# Learning a binding site one swap at a time: a minibinder against a DUF4440 domain

Q: What is the target?

A: It is a DUF4440 domain-containing protein from Lactobacillales, and the sequence used here may be just one domain of it. The binder is a minibinder of 69 residues, built from three helices. No binding has been measured here: the structures and the outcomes alike come from computation.

Target sequence: MMTIQETSQAIKEAILANDMTAVDYLVADNARFVHMGITFDKASEFEVFNTKKFIYKSIEVAKESVEDYGNTAIIYRKLKLTAVVNGNEVTNPFVVSEVFTRQSGDSWQMVASTYTRIAADFDDYQLL

Starting binder sequence: SREEDDEIVRELLAEVRRKLKGGISRSEAAQFYRMVLFLYDRHPNLSEETRRELEEIFDEFIEFFQKNQ

A model of the two together, with the target as the first chain:
């Protein structure tokens, strides 16, 4: 039985490996993904990775907070994401939230994530 | 290299500009927006002209999304 954090880690590892089949298993079909003010459905989010025009190279987490509400949990992370965007390697700082719901077998699925770019000094930004 | 990175970004911007003016789906526009936004103001090795083009195309995306709600 994977914990919320183990489920989230598995998703992150699968994305970094570009293993979208593994991601698909851990993400709800009706999940929503917000990137810098634009909302993607699951198919559109997955297409970003499948075209390989946006490749995740590393995720460096500086701070993490887990809020467990029983059947719903939210993970907040202050992180730096390094990606290759159409052949260019770029690093950006984010606050990322991930929302999980408990399934009938006490497993978890991600139902939402939001990436918000940190505009302030990364070191000074307080996650919570 | 700096010259190679600059050329790759400029090619991306040219493609995005063609797509936005030639008609694309909102979903495809969102994909390009995500790519361009990730590059915006974070690539110190780009030429000044390429950085200016990045800033300008942001306005074109805003216009597109307002028209294609």
């Amino acid at each position: 039985m994977m914990t919320i954090q183990e489920t989230s880690q598995a998703i992150k590892e699968a994305i970094l490996a570009n293993d979208m089949t593994a991601v698909d298993y851990l993400v709800a079909d009706n999940a929503r993904f917000v990137h810098m003010g634009i909302t993607f459905d699951k198919a559109s989010e997955f297409e970003v990775f499948n075209t390989k025009k946006f490749i995740y190279k590393s995720i460096e987490v500086a701070k993490e907070s887990v809020e467990d509400y029983g059947n719903t949990a939210i993970i907040y992370r202050k992180l730096k994401l390094t990606a290759v965007v159409n052949g260019n390697e770029v690093t950006n700082p984010f606050v990322v939230s991930e929302v999980f719901t408990r399934q009938s077998g006490d497993s978890w699925q991600m139902v939402a994530s939001t990436y918000t770019r940190i505009a302030a000094d990364f070191d000074d930004y307080q996650l919570l | 290299s700096r010259e190679e990175d600059d050329e790759i970004v400029r090619e991306l911007l040219a493609e995005v500009r063609r797509k936005l003016k030639g008609g694309i789906s909102r979903s495809e526009a969102a994909q390009f927006y995500r790519m361009v936004l990730f590059l915006y103001d974070r690539h110190p090795n780009l030429s000044e002209e390429t950085r200016r083009e990045l800033e300008e195309i942001f306005d074109e995306f805003i216009e597109f999304f307002q028209k294609n709600q």

Q: What does the target's site look like?

A: It is mostly a sheet surface with a greasy middle. The target's I38, F40, F54, L81, A83, V85, V90 and F94 lie on strands, with M36 in a loop nearby. Polar and charged residues are mixed in: H35, Y56, N88, N92 and R117 on strands, K53 and N86 in loops. A helix adds E45, V48 and T51. A binder must therefore satisfy both greasy and polar neighbors. For the starting design, the model gives no trustworthy placement on this surface, so its contacts cannot be read.

## 1. R34Y and F65W

Q: Does a mutant with R34Y in the binder's helix 2 and F65W in its helix 3 leave the binding affinity intact?

A: No, affinity is predicted to drop, and the starting design remains the best design so far. R34Y trades a long, positively charged side chain for an aromatic ring, while F65W exchanges one aromatic for a larger one. Neither the old nor the new placement is reliable enough to show contacts, and the two swaps came together, so the loss cannot be assigned to either.

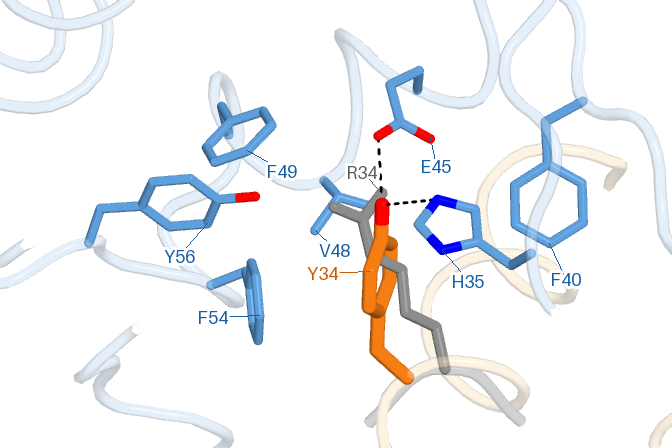
Close-up of R34Y, with the old side chain in gray, the new one in orange and the target's H35, F40, E45, V48, F49, F54 and Y56 in blue. These views use one predicted model apiece and draw its polar contacts as dashes; only those that persist from model to model count as bonds in the text.

## 2. R42I

Q: Label the R42I mutant, a swap near the end of helix 2, as gain, loss or neutral with respect to binding.

A: Neutral, by prediction: it comes out about level with the best design so far, which is kept unchanged. The swap removes a positive charge and puts in a branched, greasy side chain. With no dependable placement before or after, the contacts cannot say why so large a chemical change matters so little.

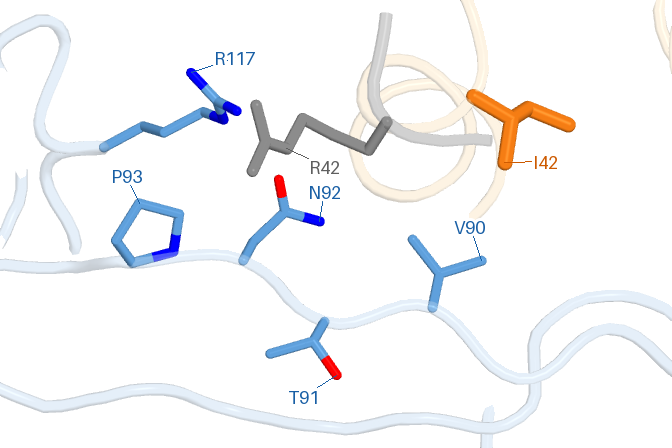
Close-up of R42I, with the target's V90, T91, N92, P93 and R117.

## 3. R34S

Q: Tag the R34S mutant, in the middle of helix 2, with one of: better, worse, tie.

A: Worse, the prediction says, so R34 stays. Serine is polar like arginine but much shorter, and it has no charge. One possible reason is that it cannot reach what arginine can, though no trustworthy contacts exist to test that idea.

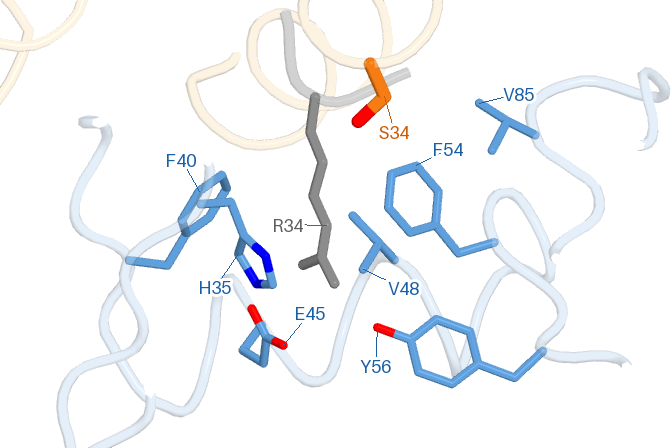
Close-up of R34S, with the target's H35, F40, E45, V48, F54, Y56 and V85.

## 4. R42Q

Q: Does R42Q, which keeps a long polar side chain but drops its charge, leave the binder's affinity intact?

A: Yes, affinity is predicted to stay about the same, and the swap is not carried forward. Isoleucine and glutamine are very different replacements, yet each alone leaves the starting design roughly where it was. That suggests position 42 is tolerant in this background, although the placement is too uncertain to reveal its surroundings.

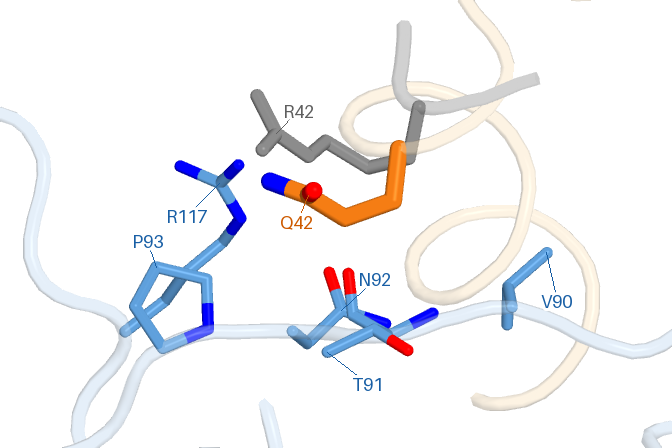
Close-up of R42Q, with the target's V90, T91, N92, P93 and R117.

## 5. I8Y and Y33R

Q: Label the mutant that combines I8Y in helix 1 with Y33R in helix 2 as gain, loss or neutral.

A: Loss, as predicted, and both swaps are dropped. I8Y replaces a greasy side chain with a bulkier aromatic one, and Y33R replaces an aromatic ring with a positive charge. The model offers no reliable contacts for either version, and nothing separates the two effects.

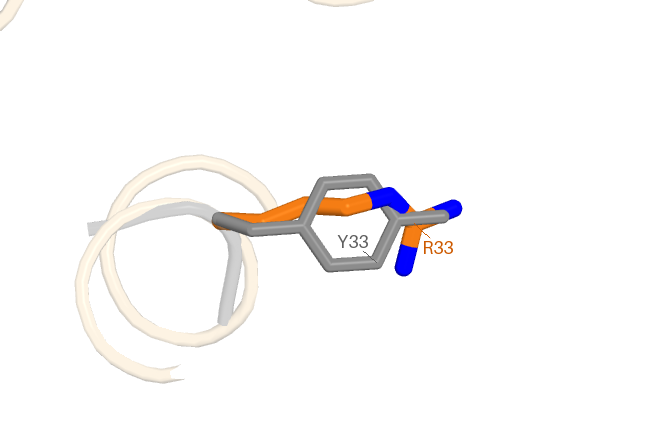
Close-up of Y33R, with the old binder laid onto the new pose; no target residue is close enough to be drawn.

## 6. D41N

Q: Tag the D41N mutant, near the end of helix 2, with one of: better, worse, tie.

A: Better, by prediction, and N41 becomes part of the best design so far. The swap removes a negative charge while barely changing the side chain's size. The placement is now clear enough to read: N41 rests against the target's R117, and its backbone hydrogen-bonds to that residue. The contacts do not explain the gain, since D41 has no readable contacts to compare and an acid might have been expected to suit an arginine.

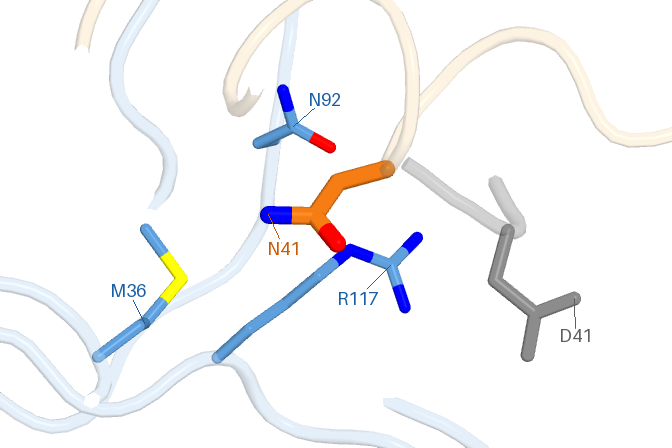
Close-up of D41N, with the old binder laid onto the new pose and the target's M36, N92 and R117.

## 7. Y33H and N41Q

Q: Does a mutant with Y33H and N41Q, both in helix 2, leave affinity intact?

A: No, affinity is predicted to increase, and both swaps are kept. Y33 touches the target's I38 and F40, whereas H33 keeps only I38. At position 41, the backbone hydrogen bond to R117 gives way to one from the side chain of Q41, which also stays in contact with R117. Glutamine is longer than asparagine, which may help it reach. Nearby, L37 gains contact with I38 and F38 with M36. The pair shares the credit, as neither swap was tried alone.

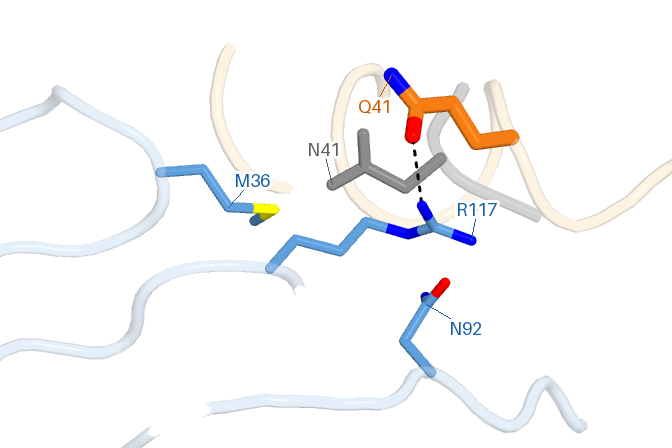
Close-up of N41Q, with the target's M36, N92 and R117.

## 8. R34T

Q: Label the R34T mutant as gain, loss or neutral with respect to binding.

A: Loss, and a large one by prediction, so R34 stays. In the best design so far, R34 hydrogen-bonds to the target's H35 and Y56, pairs its charge with E45, and lies against H35, F40 and F54. With T34, the model no longer settles on a placement. Threonine is probably too short to span these neighbors.

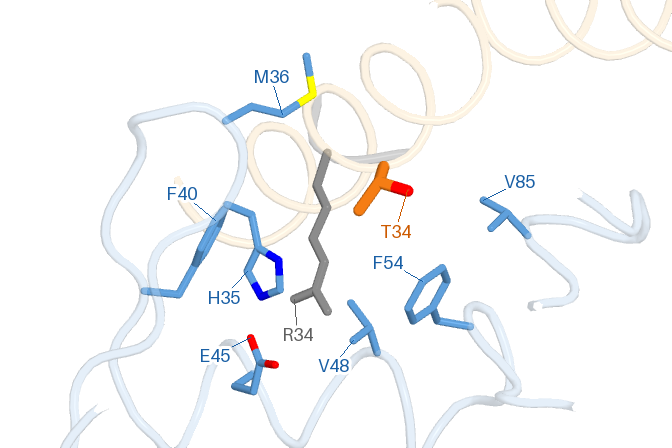
Close-up of R34T, with the target's H35, M36, F40, E45, V48, F54 and V85.

## 9. M35F

Q: Tag the M35F mutant, one position further along helix 2, with one of: better, worse, tie.

A: Worse by a wide margin, according to the prediction, and M35 is retained. M35 touches the target's K53, F54, V85 and N86; with F35, the placement can no longer be trusted. Both side chains are greasy, so the likelier problem is shape: a flexible chain may fit here where a rigid ring does not.

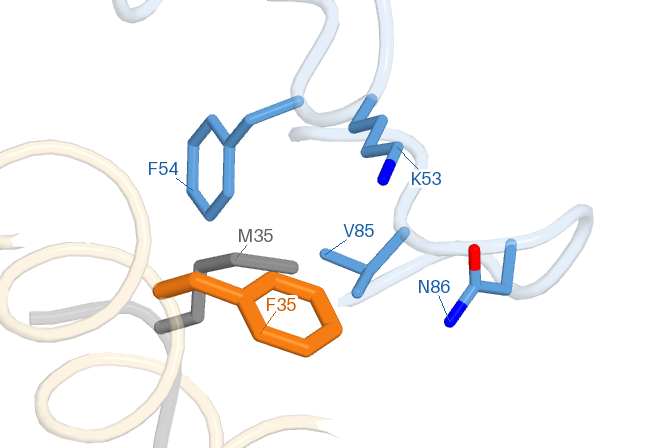
Close-up of M35F, with the target's K53, F54, V85 and N86.

## 10. L12Y, F32Y and R42I

Q: Does a mutant with L12Y in helix 1 and F32Y and R42I in helix 2 leave affinity intact?

A: No, affinity is predicted to drop, and none of the three swaps is kept. Y12 still meets the target's N86, as L12 does. Y32 loses F32's contact with K53. I42 gives up R42's contacts with T91 and N92, including a side-chain hydrogen bond to the backbone of T91, and touches V90 instead. It also removes a positive charge that sat close to R117. Lost polar contacts may contribute, but three swaps at once leave the cause open.

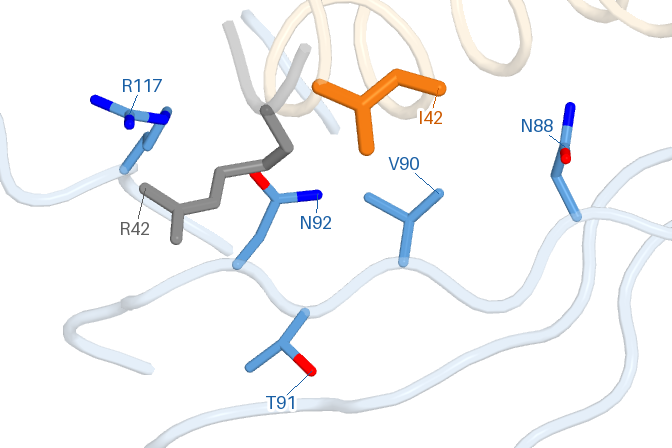
Close-up of R42I, with the target's N88, V90, T91, N92 and R117.

## 11. F38N

Q: Label the F38N mutant, in helix 2, as gain, loss or neutral.

A: Loss, again predicted to be large, so F38 stays. F38 is surrounded by the target's M36, F54, L81, A83, V85, V90, N92 and F94, and its backbone hydrogen-bonds to N92. N38 leaves the model without a reliable placement. The likely reason is polarity: asparagine is a poor match for so greasy a pocket.

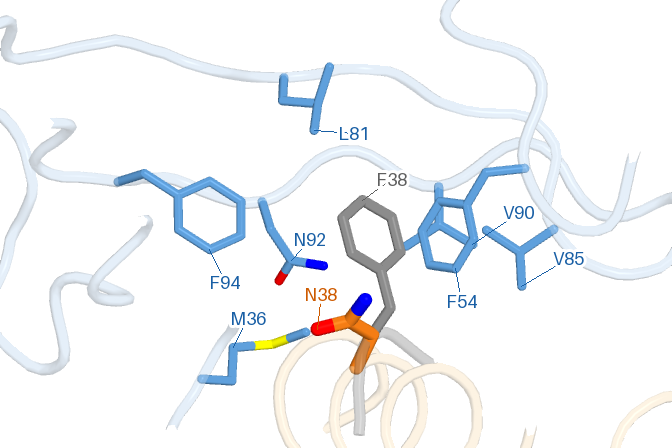
Close-up of F38N, with the variant laid onto the earlier design's pose and the target's M36, F54, L81, V85, V90, N92 and F94.

## 12. H43Y

Q: Tag the H43Y mutant, in the loop after helix 2, with one of: better, worse, tie.

A: Better, and predicted to be so by a wide margin; Y43 joins the best design so far. H43 has no lasting contact with the target, and Y43 makes only a marginal one with V90. Elsewhere, Q31 shifts its hydrogen bond from K53 to T51, R34 reaches V48, and the backbone of Q41 bonds to R117. R42 is no longer listed close to R117, a neighbor of like charge. These changes look too modest to account for so large a gain.

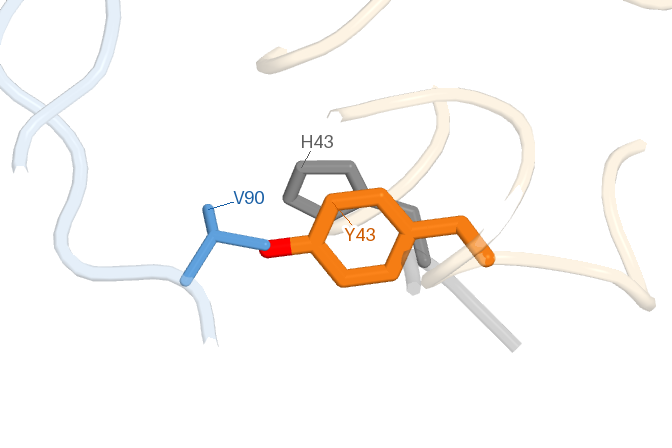
Close-up of H43Y, with the target's V90.

## 13. L12I and R34L

Q: Does a mutant with L12I in helix 1 and R34L in helix 2 leave affinity intact?

A: No, affinity is predicted to fall sharply, and both swaps are discarded. L12 touches the target's N86, while R34 bonds to H35 and Y56 and pairs with E45. Neither replacement has a placement that can be read. Leucine cannot form R34's polar contacts, which may matter, but L12I came along too and the loss cannot be divided.

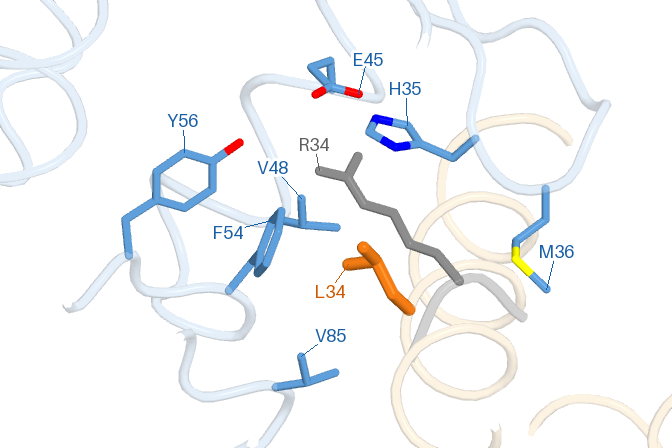
Close-up of R34L, with the target's H35, M36, E45, V48, F54, Y56 and V85.

## 14. A30K, Q31L and R34Q

Q: Label the mutant carrying A30K, Q31L and R34Q, all in helix 2, as gain, loss or neutral.

A: Gain, by prediction, and all three swaps are carried forward. K30 keeps A30's contact with the target's F40, adds I38, and hydrogen-bonds through its side chain to the backbone of T39. L31 gives up Q31's hydrogen bond to T51 but touches V48, T51 and K53. Q34 loses R34's hydrogen bonds and its charge pairing with E45, yet remains against H35, F40 and F54. The new contacts at 30 and 31 may outweigh those losses, though the swaps were never separated.

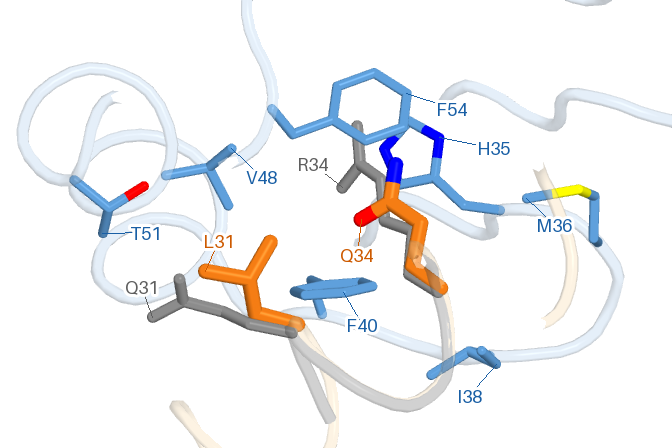
Close-up of R34Q and Q31L, with the target's H35, M36, I38, F40, V48, T51 and F54.

## 15. Q34L and L37M

Q: Tag the mutant with Q34L and L37M, both in helix 2, with one of: better, worse, tie.

A: Worse, with a large predicted loss, so Q34 and L37 remain. L34 touches the target's H35, M36, I38 and F54 but loses F40. M37 has only a faint hold on M36 and I38, where L37 made full contact. I8 and L12 also lose N88 and N86. S27 and E28 gain polar contacts with E47 and K53, evidently without making up the difference. A looser overall fit is a fair inference, but the blame cannot be split.

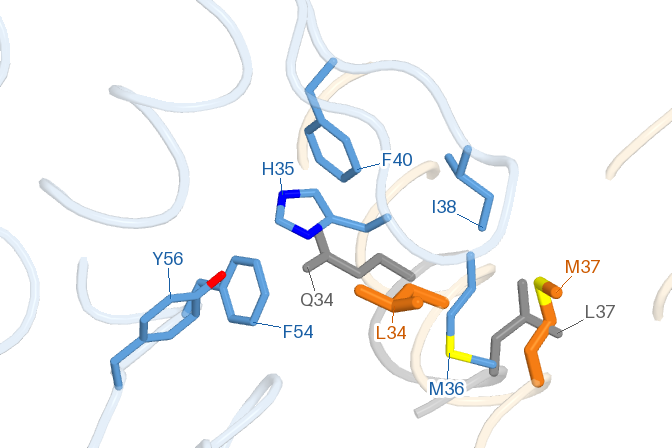
Close-up of Q34L and L37M, with the target's H35, M36, I38, F40, F54 and Y56.

## 16. Q34L and F38M

Q: Does a mutant with Q34L and F38M, both in helix 2, leave affinity intact?

A: No, affinity is predicted to drop steeply, and neither swap is kept. L34 still touches the target's H35, F40 and F54 and adds M36. M38 keeps M36, F54, V85 and F94 but loses L81, A83, V90 and N92, along with the backbone hydrogen bond to N92. Methionine is greasy but lacks an aromatic ring, which may be why it fills the pocket less well. Q34L may share in the loss.

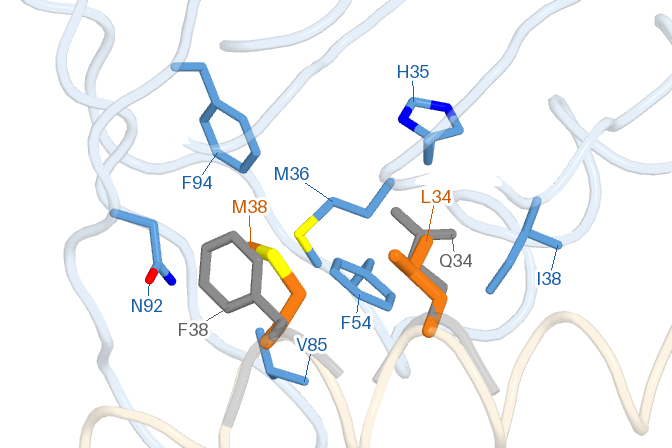
Close-up of F38M and Q34L, with the target's H35, M36, I38, F54, V85, N92 and F94.

## The design that comes out on top

Q: Which design is the overall best?

A: It is the mutant that gained A30K, Q31L and R34Q, on top of Y33H, H43Y and a position 41 that went from D to N to Q. It is predicted to bind far better than the starting design, and its modelled placement is confident.

Final binder sequence: SREEDDEIVRELLAEVRRKLKGGISRSEAKLFHQMVLFLYQRYPNLSEETRRELEEIFDEFIEFFQKNQ

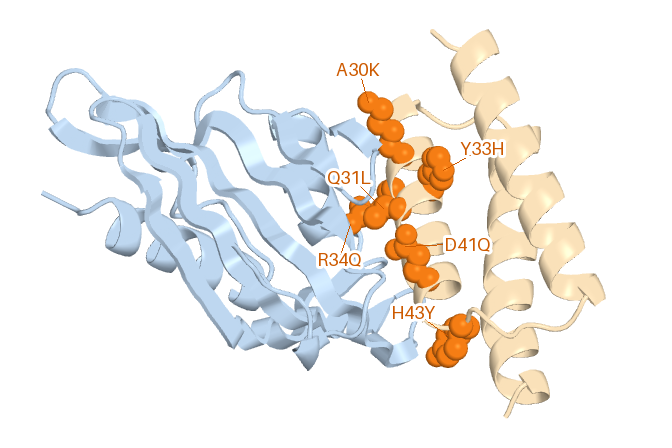
The whole final complex, with the target in pale blue, the binder in pale orange and the side chains that differ from the start as orange spheres.

## What this target wants from a binder

Q: Which binder positions carry the interface, and what should each one hold?

A: Helix 2 does most of the work. The predictions favor phenylalanine at 38, deep among the target's greasy strand residues; asparagine alone costs a great deal there, and methionine appears only in a losing pair. They favor methionine at 35, where phenylalanine alone is much worse. Position 34 seems to want a long polar side chain, either arginine or, alongside K30 and L31, glutamine. Serine and threonine each lose on their own, while tyrosine and leucine lose only in combinations.

At 41, beside the target's R117, the predictions favor an uncharged polar residue over aspartate, though the contacts do not show why. Tyrosine at 43 is strongly favored, for equally unclear reasons. K30 and L31 arrived in a winning trio and H33 in a winning pair, so their separate worth is unknown.

Q: What supports helix 2, and what is best avoided?

A: I8 and L12 in helix 1 touch the target's N88 and N86, and E15 pairs its charge with K53. Changes at 8 and 12 appear only in losing combinations, as does L37M, so keeping the originals is the cautious choice. R42 looked replaceable in the starting design, but R42I later sat in a losing trio. Above all, the predictions advise against a polar residue at 38, a short one at 34 and a rigid ring at 35.